# Mutations in a minibinder against a squalene cyclase domain protein

A tyrosine on the target meets both helices of the starting binder, beside a largely nonpolar surface bordered by charged residues. The target is a squalene cyclase C-terminal domain-containing protein from the Terrabacteria group, and the binder has 72 residues. All structures and effects described here come from computation, and none from experiment.

Target sequence: MDFEKAERFIWRNGRLLERRIFEFVFHDGTKNNMLRAIKAYQNDDGGFGNAIEPDLRTPESQPLYTEFALRTLYDCNIKDAELANQACDYVALYADLSRGIPKIFPSSSYFPRAERISSRIYNDSHTILTAFCLLESLPQTDYVKELFGKLSSELIQANFFCLEARPQDNGLTPLDFSPLSNSYCRDIFSQTTINEHLKVMESQQEADGGYLIQWEPPGEMAKLEWRAHKTLKSLITLHFQN

Starting binder: MKINLDDLTTEELRELLAELEEMAEEAREEMEDGDDDGGRFFVKMFQIIILYAAVERRLEKREEEEEEEEEE

This is the structural model for those sequences.
Amino acid sequence: MDFEKAERFIWRNGRLLERRIFEFVFHDGTKNNMLRAIKAYQNDDGGFGNAIEPDLRTPESQPLYTEFALRTLYDCNIKDAELANQACDYVALYADLSRGIPKIFPSSSYFPRAERISSRIYNDSHTILTAFCLLESLPQTDYVKELFGKLSSELIQANFFCLEARPQDNGLTPLDFSPLSNSYCRDIFSQTTINEHLKVMESQQEADGGYLIQWEPPGEMAKLEWRAHKTLKSLITLHFQN
Amino acid sequence: MKINLDDLTTEELRELLAELEEMAEEAREEMEDGDDDGGRFFVKMFQIIILYAAVERRLEKREEEEEEEEEE
């Protein structure tokens, strides 16, 4: 992996968000400045919006955006219990015990969005990842620890993510659940499994220093935002997973 | 069926916590019995975690308010 090319790619193509995360993780940036950059996407209702997740361009809060914010903090080993609680309060407003929680609302159809986005995706692998991200960030009560135990005991046997390290796979991997050597989920996976996925991730860096995405975002700016975000996430994982 | 947590009484919130715990146990049993390929279990658990956190915070706030009133 070429760190300098990745850094140049992130700096040239990333948003203020990715730059502040990069500065915090690799340079002298402060946690407070990084958190301000993330919270700039938060709306008055406590939900996240404003295209923080590049596949959707609506300014209004969507559960998808709140999930993205939580996963972004998780990837950097940043725990903020207040933000996690605000996210739960926001998402709980839209919980439906018979239908679950929608990821996006119909109002999103008035703005550009990736074709892969649907208003009724309740059962996807990203929801599962978000559950672990949330459990890590919430206050660590006995019941939160019990819920983690229930989720983790079933994760390795699940069929919905790419446990085997295959270069052509485009789903979630053990590195998404355990991006760092001290990640909440680290002990779920063997070192052999982690090492195999690290080899694949390192091999996927492009000549421009960035990483590709496997879908089509809504326009070239959104595509660059996604590539910069994925490049930052990959760089952090390759640098700190061991 | 949507739930407005702010409209619930303290006792209804406690009942909802108990229901969430039962839902988590039932979801795990369905996973162990082979009736679920894992997808529904994890989605149900996400919903349970969200509601648990939101209910817990409301109960804590209401209990703090009750303690303050009794001390007065």

The binder's first helix passes that tyrosine, target Tyr143, while its second supplies most of the interface. Each variant mutates the running best, initially the starting binder.

## Isoleucine 49 to leucine, leucine 51 to asparagine

In the binder's second helix, Ile49 rests against target Leu134 and Leu135, and Leu51 against target Ala95. With both mutated, the binder is predicted to underperform the running best by far. No reliable bound arrangement emerges, so contacts cannot show whether the altered branching or the added polarity is responsible.

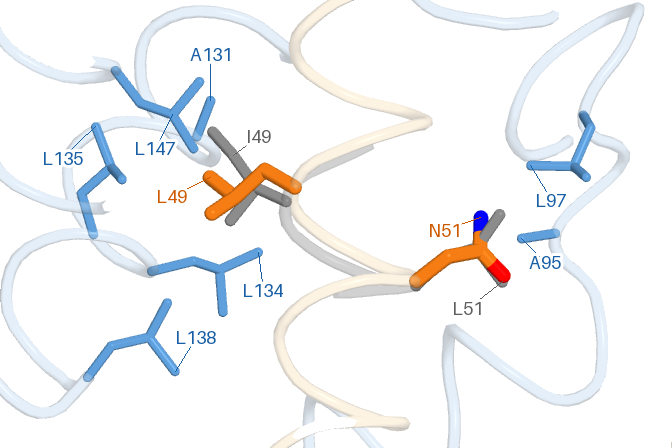
Isoleucine 49 to leucine and leucine 51 to asparagine near target Ala95, Leu134 and Leu135, with old side chains gray, new ones orange and target residues blue. The close-ups each come from a single predicted structure, whose polar contacts are dashed; the text counts only contacts that most of the models share.

## Alanine 24 to leucine, isoleucine 49 to glutamine

Binder Ala24, in the first helix, grazes target Tyr143 and Lys150, while Ile49 contacts the target's leucine pair. In this variant, predicted recognition of the target is far poorer. The binder shifts, bringing Leu24 to target Tyr143 and Gln49 to target Val144, and loses contacts with target Glu154. A polar amide probably suits the leucine patch badly, though the bulkier Leu24 may contribute.

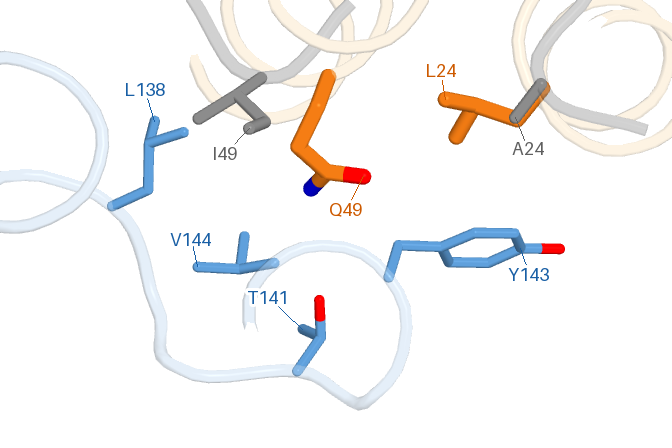
Isoleucine 49 to glutamine and alanine 24 to leucine near target Tyr143 and Val144, with the old binder overlaid on the new pose.

## Glycine 38 to arginine, glutamine 47 to leucine

Binder Gly38 makes no lasting contact, while Gln47 touches target Ile101 and hydrogen-bonds to the backbone of target Leu97. Compared with the running best, the variant shows a gain in predicted affinity. Arg38 forms a salt bridge with target Glu154 and a hydrogen bond with Gln157. Leu47 settles against target Ala95, Leu97, Gly100 and Ile101, a loop region suited to a nonpolar partner. Either mutation could account for the gain, and both are carried forward.

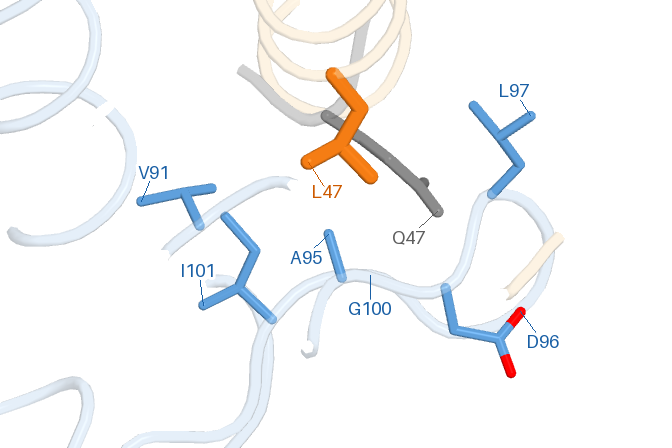
Glutamine 47 to leucine beside target Ala95, Leu97, Gly100 and Ile101.

## Valine 43 to histidine, leucine 47 to valine

Binder Val43 touches target Asn123, and Leu47 lies against the loop around target Leu97. With these mutations, computed affinity is essentially neither gained nor lost. His43 still meets target Asn123, and Val47 keeps its loop partners except Ala95, suggesting some latitude at both positions. The running best stands.

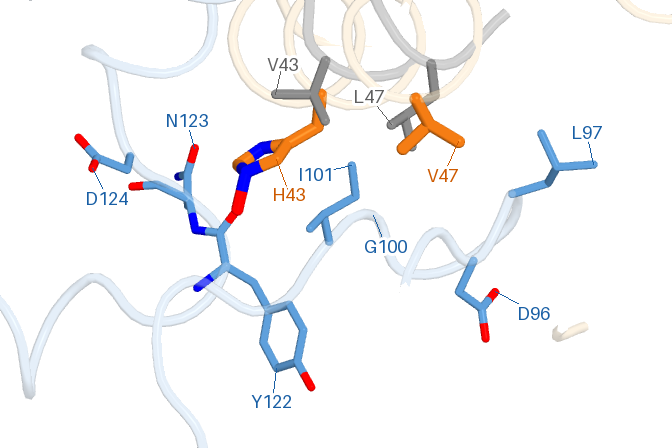
Leucine 47 to valine and valine 43 to histidine near target Leu97, Ile101 and Asn123.

## Phenylalanine 41 to histidine, isoleucine 48 to leucine

Binder Phe41 leans on target Leu151, and Ile48 only brushes target Leu97. Carrying both mutations, the binder is impaired in predicted binding. Leu48 reaches target Leu97, but His41 has no steady partner. Losing the nonpolar contact at position 41 may outweigh the added one.

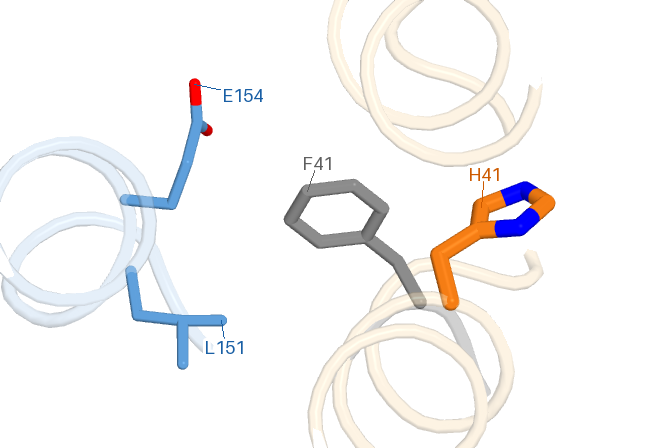
Phenylalanine 41 to histidine near target Leu151 and Glu154.

## Methionine 1 to glycine, isoleucine 49 to valine

Binder Met1, in the terminal loop, touches target Leu97, and Ile49 now contacts target Leu135, Val144 and Leu147. The prediction is a regression from the running best. Gly1 scarcely meets the target, and Val49 contacts target Leu134 and Leu135 but no longer Val144 or Leu147. Both mutations remove nonpolar surface, which may explain the decline.

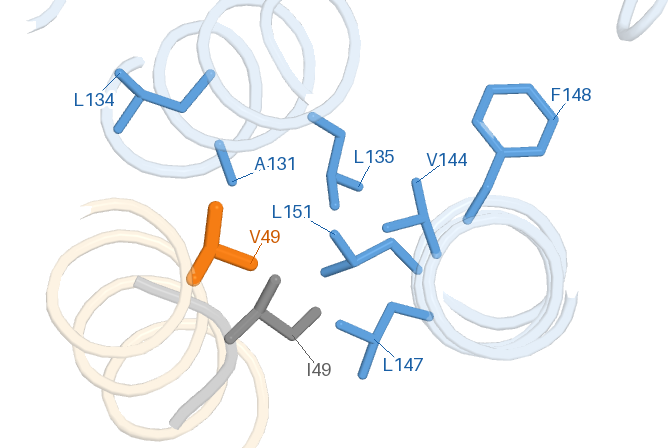
Isoleucine 49 to valine among target Leu134, Leu135, Val144 and Leu147.

## Glutamate 21 to methionine, isoleucine 49 to valine

Binder Glu21, in the first helix, lies against target Tyr143, and Ile49 reaches target Leu135, Val144 and Leu147. The variant is predicted to perform much like the running best, which stays in place. Val49 again gives up target Leu147, but Met21 picks it up while keeping Tyr143, possibly compensating for the shorter side chain.

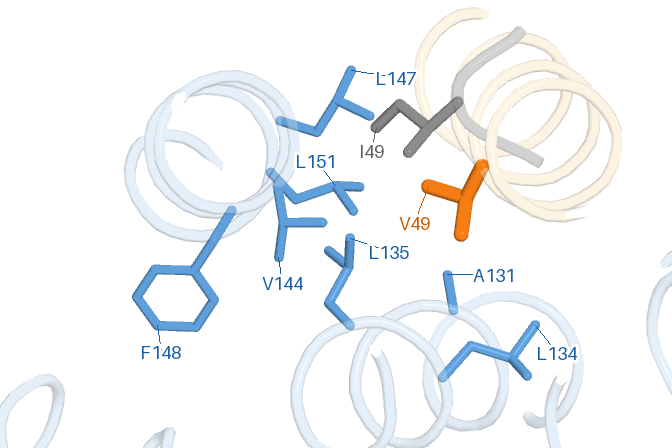
Isoleucine 49 to valine near target Leu134, Leu135 and Leu147.

## Leucine 47 to phenylalanine, arginine 57 to leucine

Binder Leu47 sits against the target's Leu97 loop, and Arg57 makes a hydrogen bond with target Asn85 and a salt bridge with Asp89. Modelled recognition is far poorer in this variant. Phe47 keeps the loop contacts and adds target Asp96, while Leu57 touches target Asn85 without either polar bond. Losing those bonds is a plausible cause, although the ring may also crowd the loop.

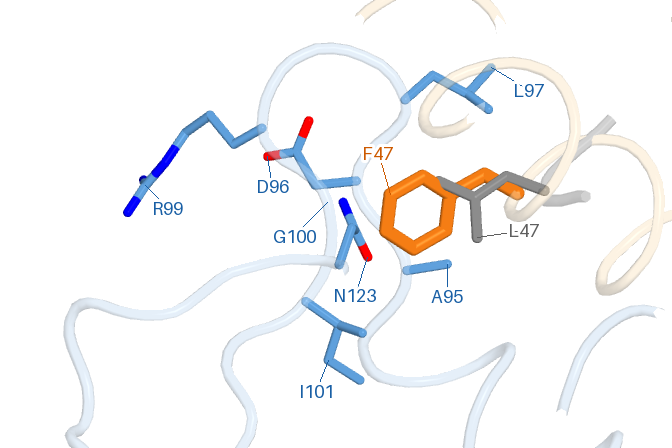
Leucine 47 to phenylalanine beside target Ala95, Asp96, Leu97 and Ile101.

## Phenylalanine 41 to methionine, alanine 54 to aspartate

Binder Phe41 contacts target Leu151, and Ala54 lightly touches target Cys88 and Asp89. Against the running best, the variant shows a large loss of predicted affinity. Its placement is too uncertain to assign contacts. Repulsion between the new aspartate and target Asp89 is one possibility, and loss of the ring at position 41 another.

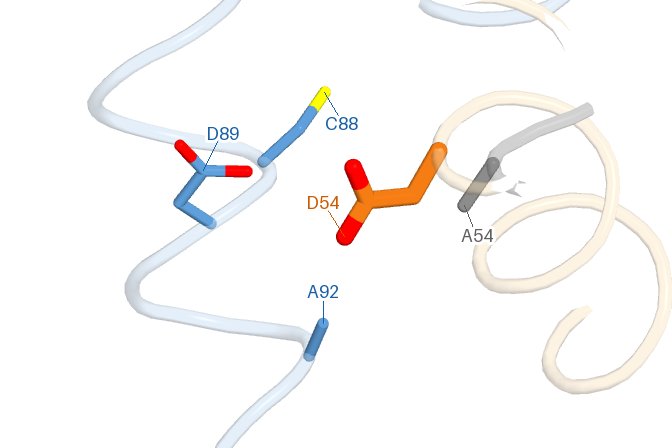
Alanine 54 to aspartate near target Cys88, Asp89 and Ala92.

## Phenylalanine 41 to aspartate, phenylalanine 46 to tryptophan

Binder Phe41 meets target Leu151, while Phe46 sits among target Ile101, Ala131, Leu134 and Leu135. These mutations cost a great deal of predicted affinity. Asp41 finds no stable contact and brings negative charge near target Glu154. Trp46 trades target Leu135 for Thr127 and Thr130, and may be too bulky. The two effects cannot be separated.

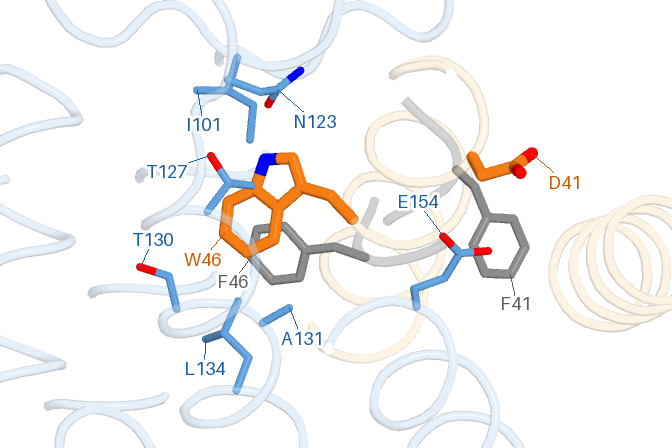
Phenylalanine 46 to tryptophan and phenylalanine 41 to aspartate near target Thr127, Ala131 and Glu154.

## Phenylalanine 46 to leucine, arginine 57 to alanine

Binder Phe46 occupies the pocket by target Ile101 and Ala131, and Arg57 bonds to target Asn85 and Asp89. With both replaced, the binder is severely impaired in predicted binding. The model yields no dependable pose. Both variants lacking Arg57 fare badly, which suggests its polar bonds matter, but neither isolates it.

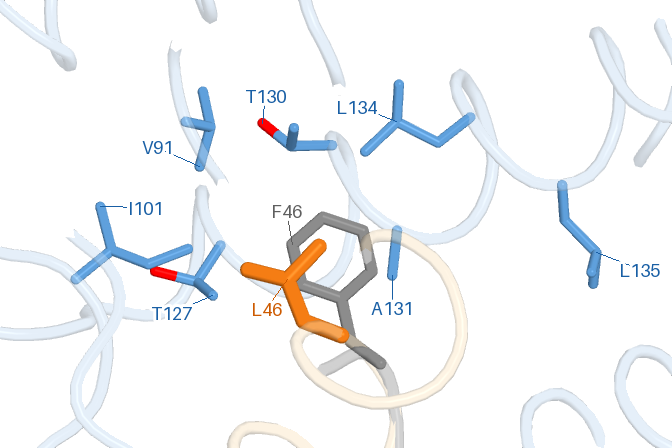
Phenylalanine 46 to leucine near target Ile101, Ala131 and Leu134.

## Isoleucine 50 to leucine, arginine 58 to histidine

Binder Ile50 nestles against target Cys88, Val91, Ala92 and Leu134, and Arg58 pairs with target Asp89. The computed result is a step back from the running best. Leu50 loses target Ala92, and the shorter, mostly neutral His58 forms no salt bridge. Either loss could be responsible.

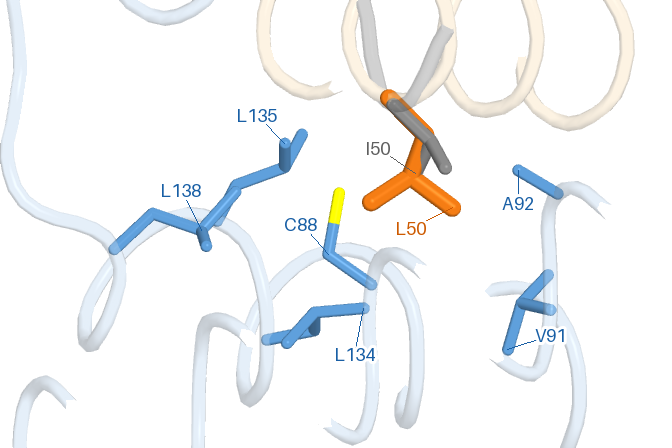
Isoleucine 50 to leucine among target Cys88, Val91, Ala92 and Leu134.

## Phenylalanine 41 to tyrosine, isoleucine 49 to threonine

Binder Phe41 touches target Leu151, and Ile49 touches target Leu135, Val144 and Leu147. The variant is expected to fall far short of the running best. Tyr41 preserves its contact, whereas Thr49 leaves target Leu135 and Val144 and lies against Tyr143 and Leu147. A hydroxyl in this nonpolar patch is the likelier cause, consistent with the glutamine variant.

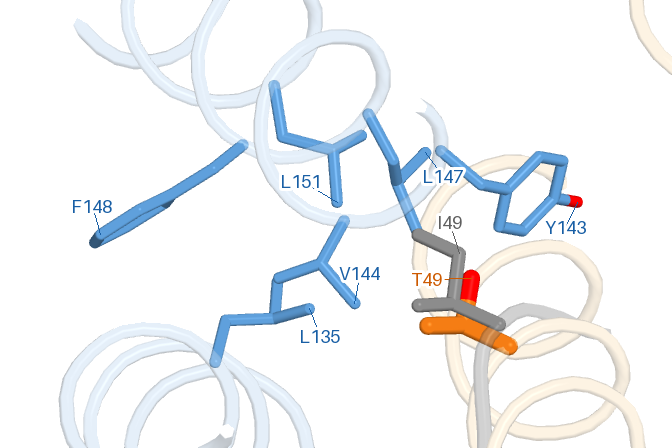
Isoleucine 49 to threonine near target Leu135, Tyr143, Val144 and Leu147.

## Phenylalanine 46 to methionine, leucine 51 to tyrosine

Binder Phe46 contacts target Ile101, Ala131, Leu134 and Leu135, and Leu51 contacts target Ala92 and Leu97. Predicted recognition remains about intact, and the running best is kept. Met46 exchanges the two leucines for target Thr127 and Ile128, while Tyr51 hydrogen-bonds to the backbone of target Ala92 and Ala95. The gains and losses may cancel.

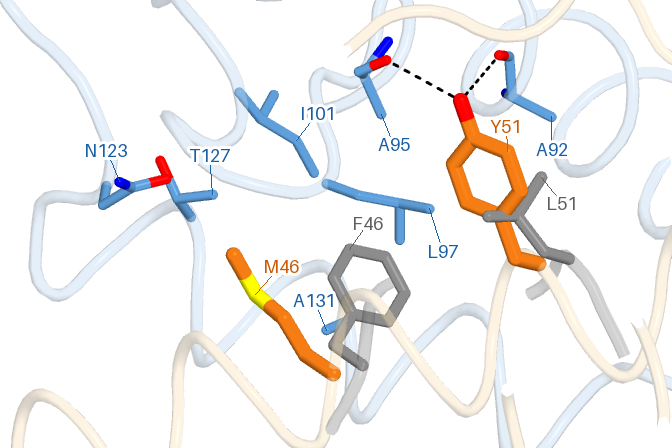
Phenylalanine 46 to methionine and leucine 51 to tyrosine near target Ala92, Ala95, Ile101 and Thr127.

## Glutamate 21 to methionine, phenylalanine 46 to histidine

Binder Glu21 rests on target Tyr143, and Phe46 has only nonpolar partners, including target Ile101 and Ala131. Relative to the running best, the variant gains predicted affinity. Met21 spans target Tyr143, Glu146 and Leu147, removing a negative charge near Glu146. His46 hydrogen-bonds to target Glu67 and lies against Ile101, Thr127, Thr130 and Ala131. A compact polar ring appears to suit a pocket with an acid within reach, though the credit cannot be divided. Both mutations are carried forward.

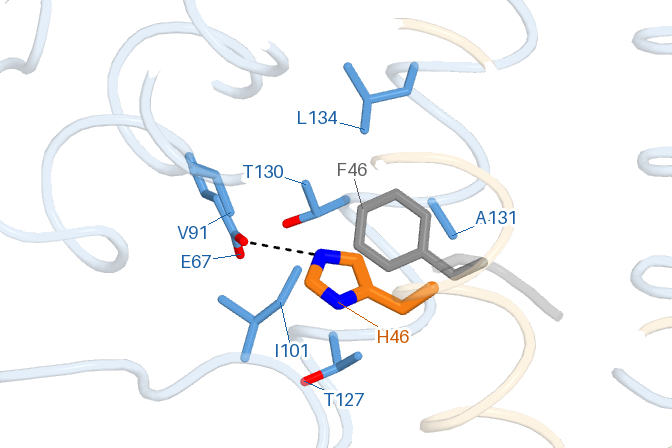
Phenylalanine 46 to histidine near target Glu67, Ile101, Thr127 and Ala131.

## Isoleucine 49 to valine, alanine 53 to tyrosine

Binder Ile49 now contacts target Ala131, Leu134, Leu135 and Leu147, and Ala53 touches target Cys88 and Leu138. With these mutations, the model indicates added affinity. Val49 loses only target Leu147. Tyr53 keeps alanine's partners, extends to target Ala84, Asn85 and Leu134, and hydrogen-bonds to Asn85. Since neither earlier valine variant improves, the tyrosine probably drives the gain by filling unused space. Both mutations join the running best.

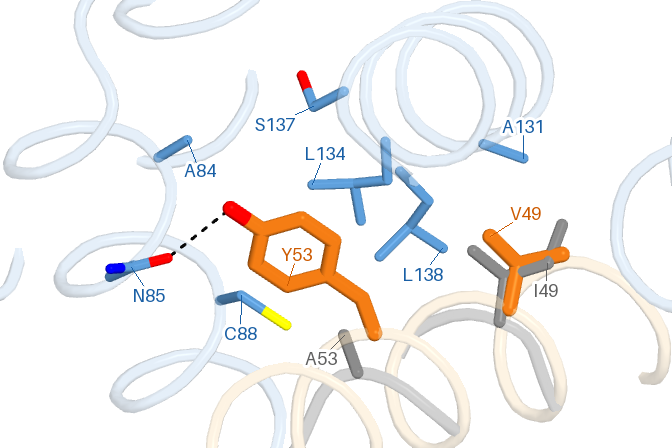
Alanine 53 to tyrosine and isoleucine 49 to valine near target Asn85, Cys88, Leu134 and Leu138.

## Methionine 1 to glycine, tyrosine 52 to phenylalanine

Binder Met1 now only skims target Ala95, while Tyr52 lies against target Leu138, Tyr143, Val144 and Leu147. Carrying both mutations, the binder is about unchanged in predicted binding. Phe52 retains the same partners, and Gly1 stays peripheral, so the hydroxyl and the terminal side chain seem dispensable here. The running best stands.

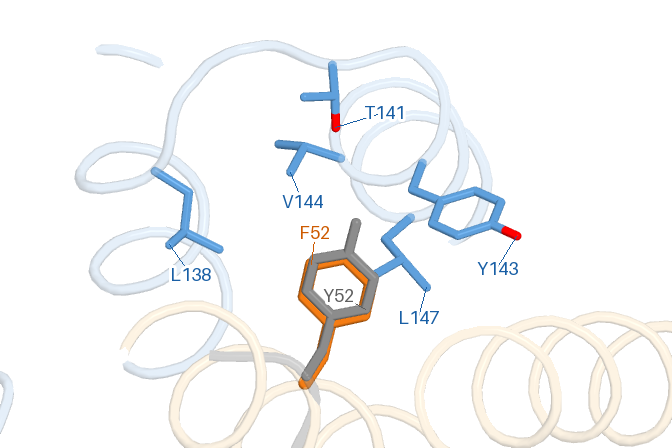
Tyrosine 52 to phenylalanine beside target Leu138, Tyr143, Val144 and Leu147.

## Phenylalanine 42 to leucine, histidine 46 to serine

Binder Phe42 sits among target Ile128, Leu151, Glu154, Ala158 and Phe160, and His46 bonds to target Glu67. The modelled outcome is a regression from the running best. Leu42 keeps most of its partners, trading target Ala158 for Leu155, but Ser46 touches only target Thr127. The emptier pocket and lost hydrogen bond are the likelier explanation.

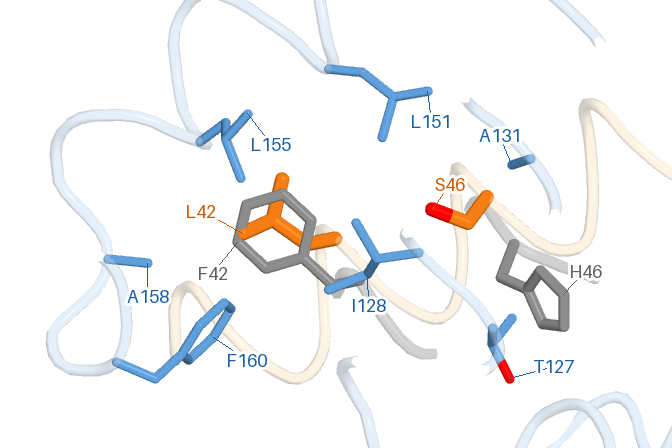
Phenylalanine 42 to leucine and histidine 46 to serine near target Thr127, Ile128, Leu151 and Phe160.

## The resulting design and the target's preferences

The best design overall carries Met21, Arg38, His46, Leu47, Val49 and Tyr53. It is predicted to bind far better than the starting binder, with a confidently modelled interface.

Final binder: MKINLDDLTTEELRELLAELMEMAEEAREEMEDGDDDRGRFFVKMHLIVILYYAVERRLEKREEEEEEEEEE

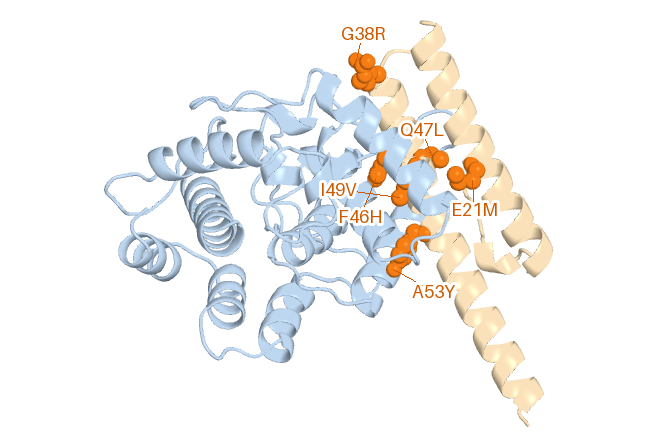
The final complex, with the target pale blue, the binder pale orange and side chains that differ from the start as orange spheres.

Because the mutations come in pairs, preferences at single positions are inferences. The predictions favor a largely nonpolar core on the binder's second helix: phenylalanine at 41 and 42 near target Leu151, leucine or valine at 47 against the Leu97 loop, isoleucine or valine at 49 on Leu135, isoleucine at 50 by Val91, and an aromatic ring at 52 by Tyr143. Methionine at 21 extends this cover to target Leu147.

They also favor polar groups with specific partners: histidine at 46 for target Glu67, tyrosine at 53 for Asn85, arginine at 38 for Glu154, and arginines at 57 and 58 near Asn85 and Asp89. The predictions argue against polar side chains or leucine at 49, aspartate at 41 or 54, tryptophan, leucine or serine at 46, and removal of the arginine at 57.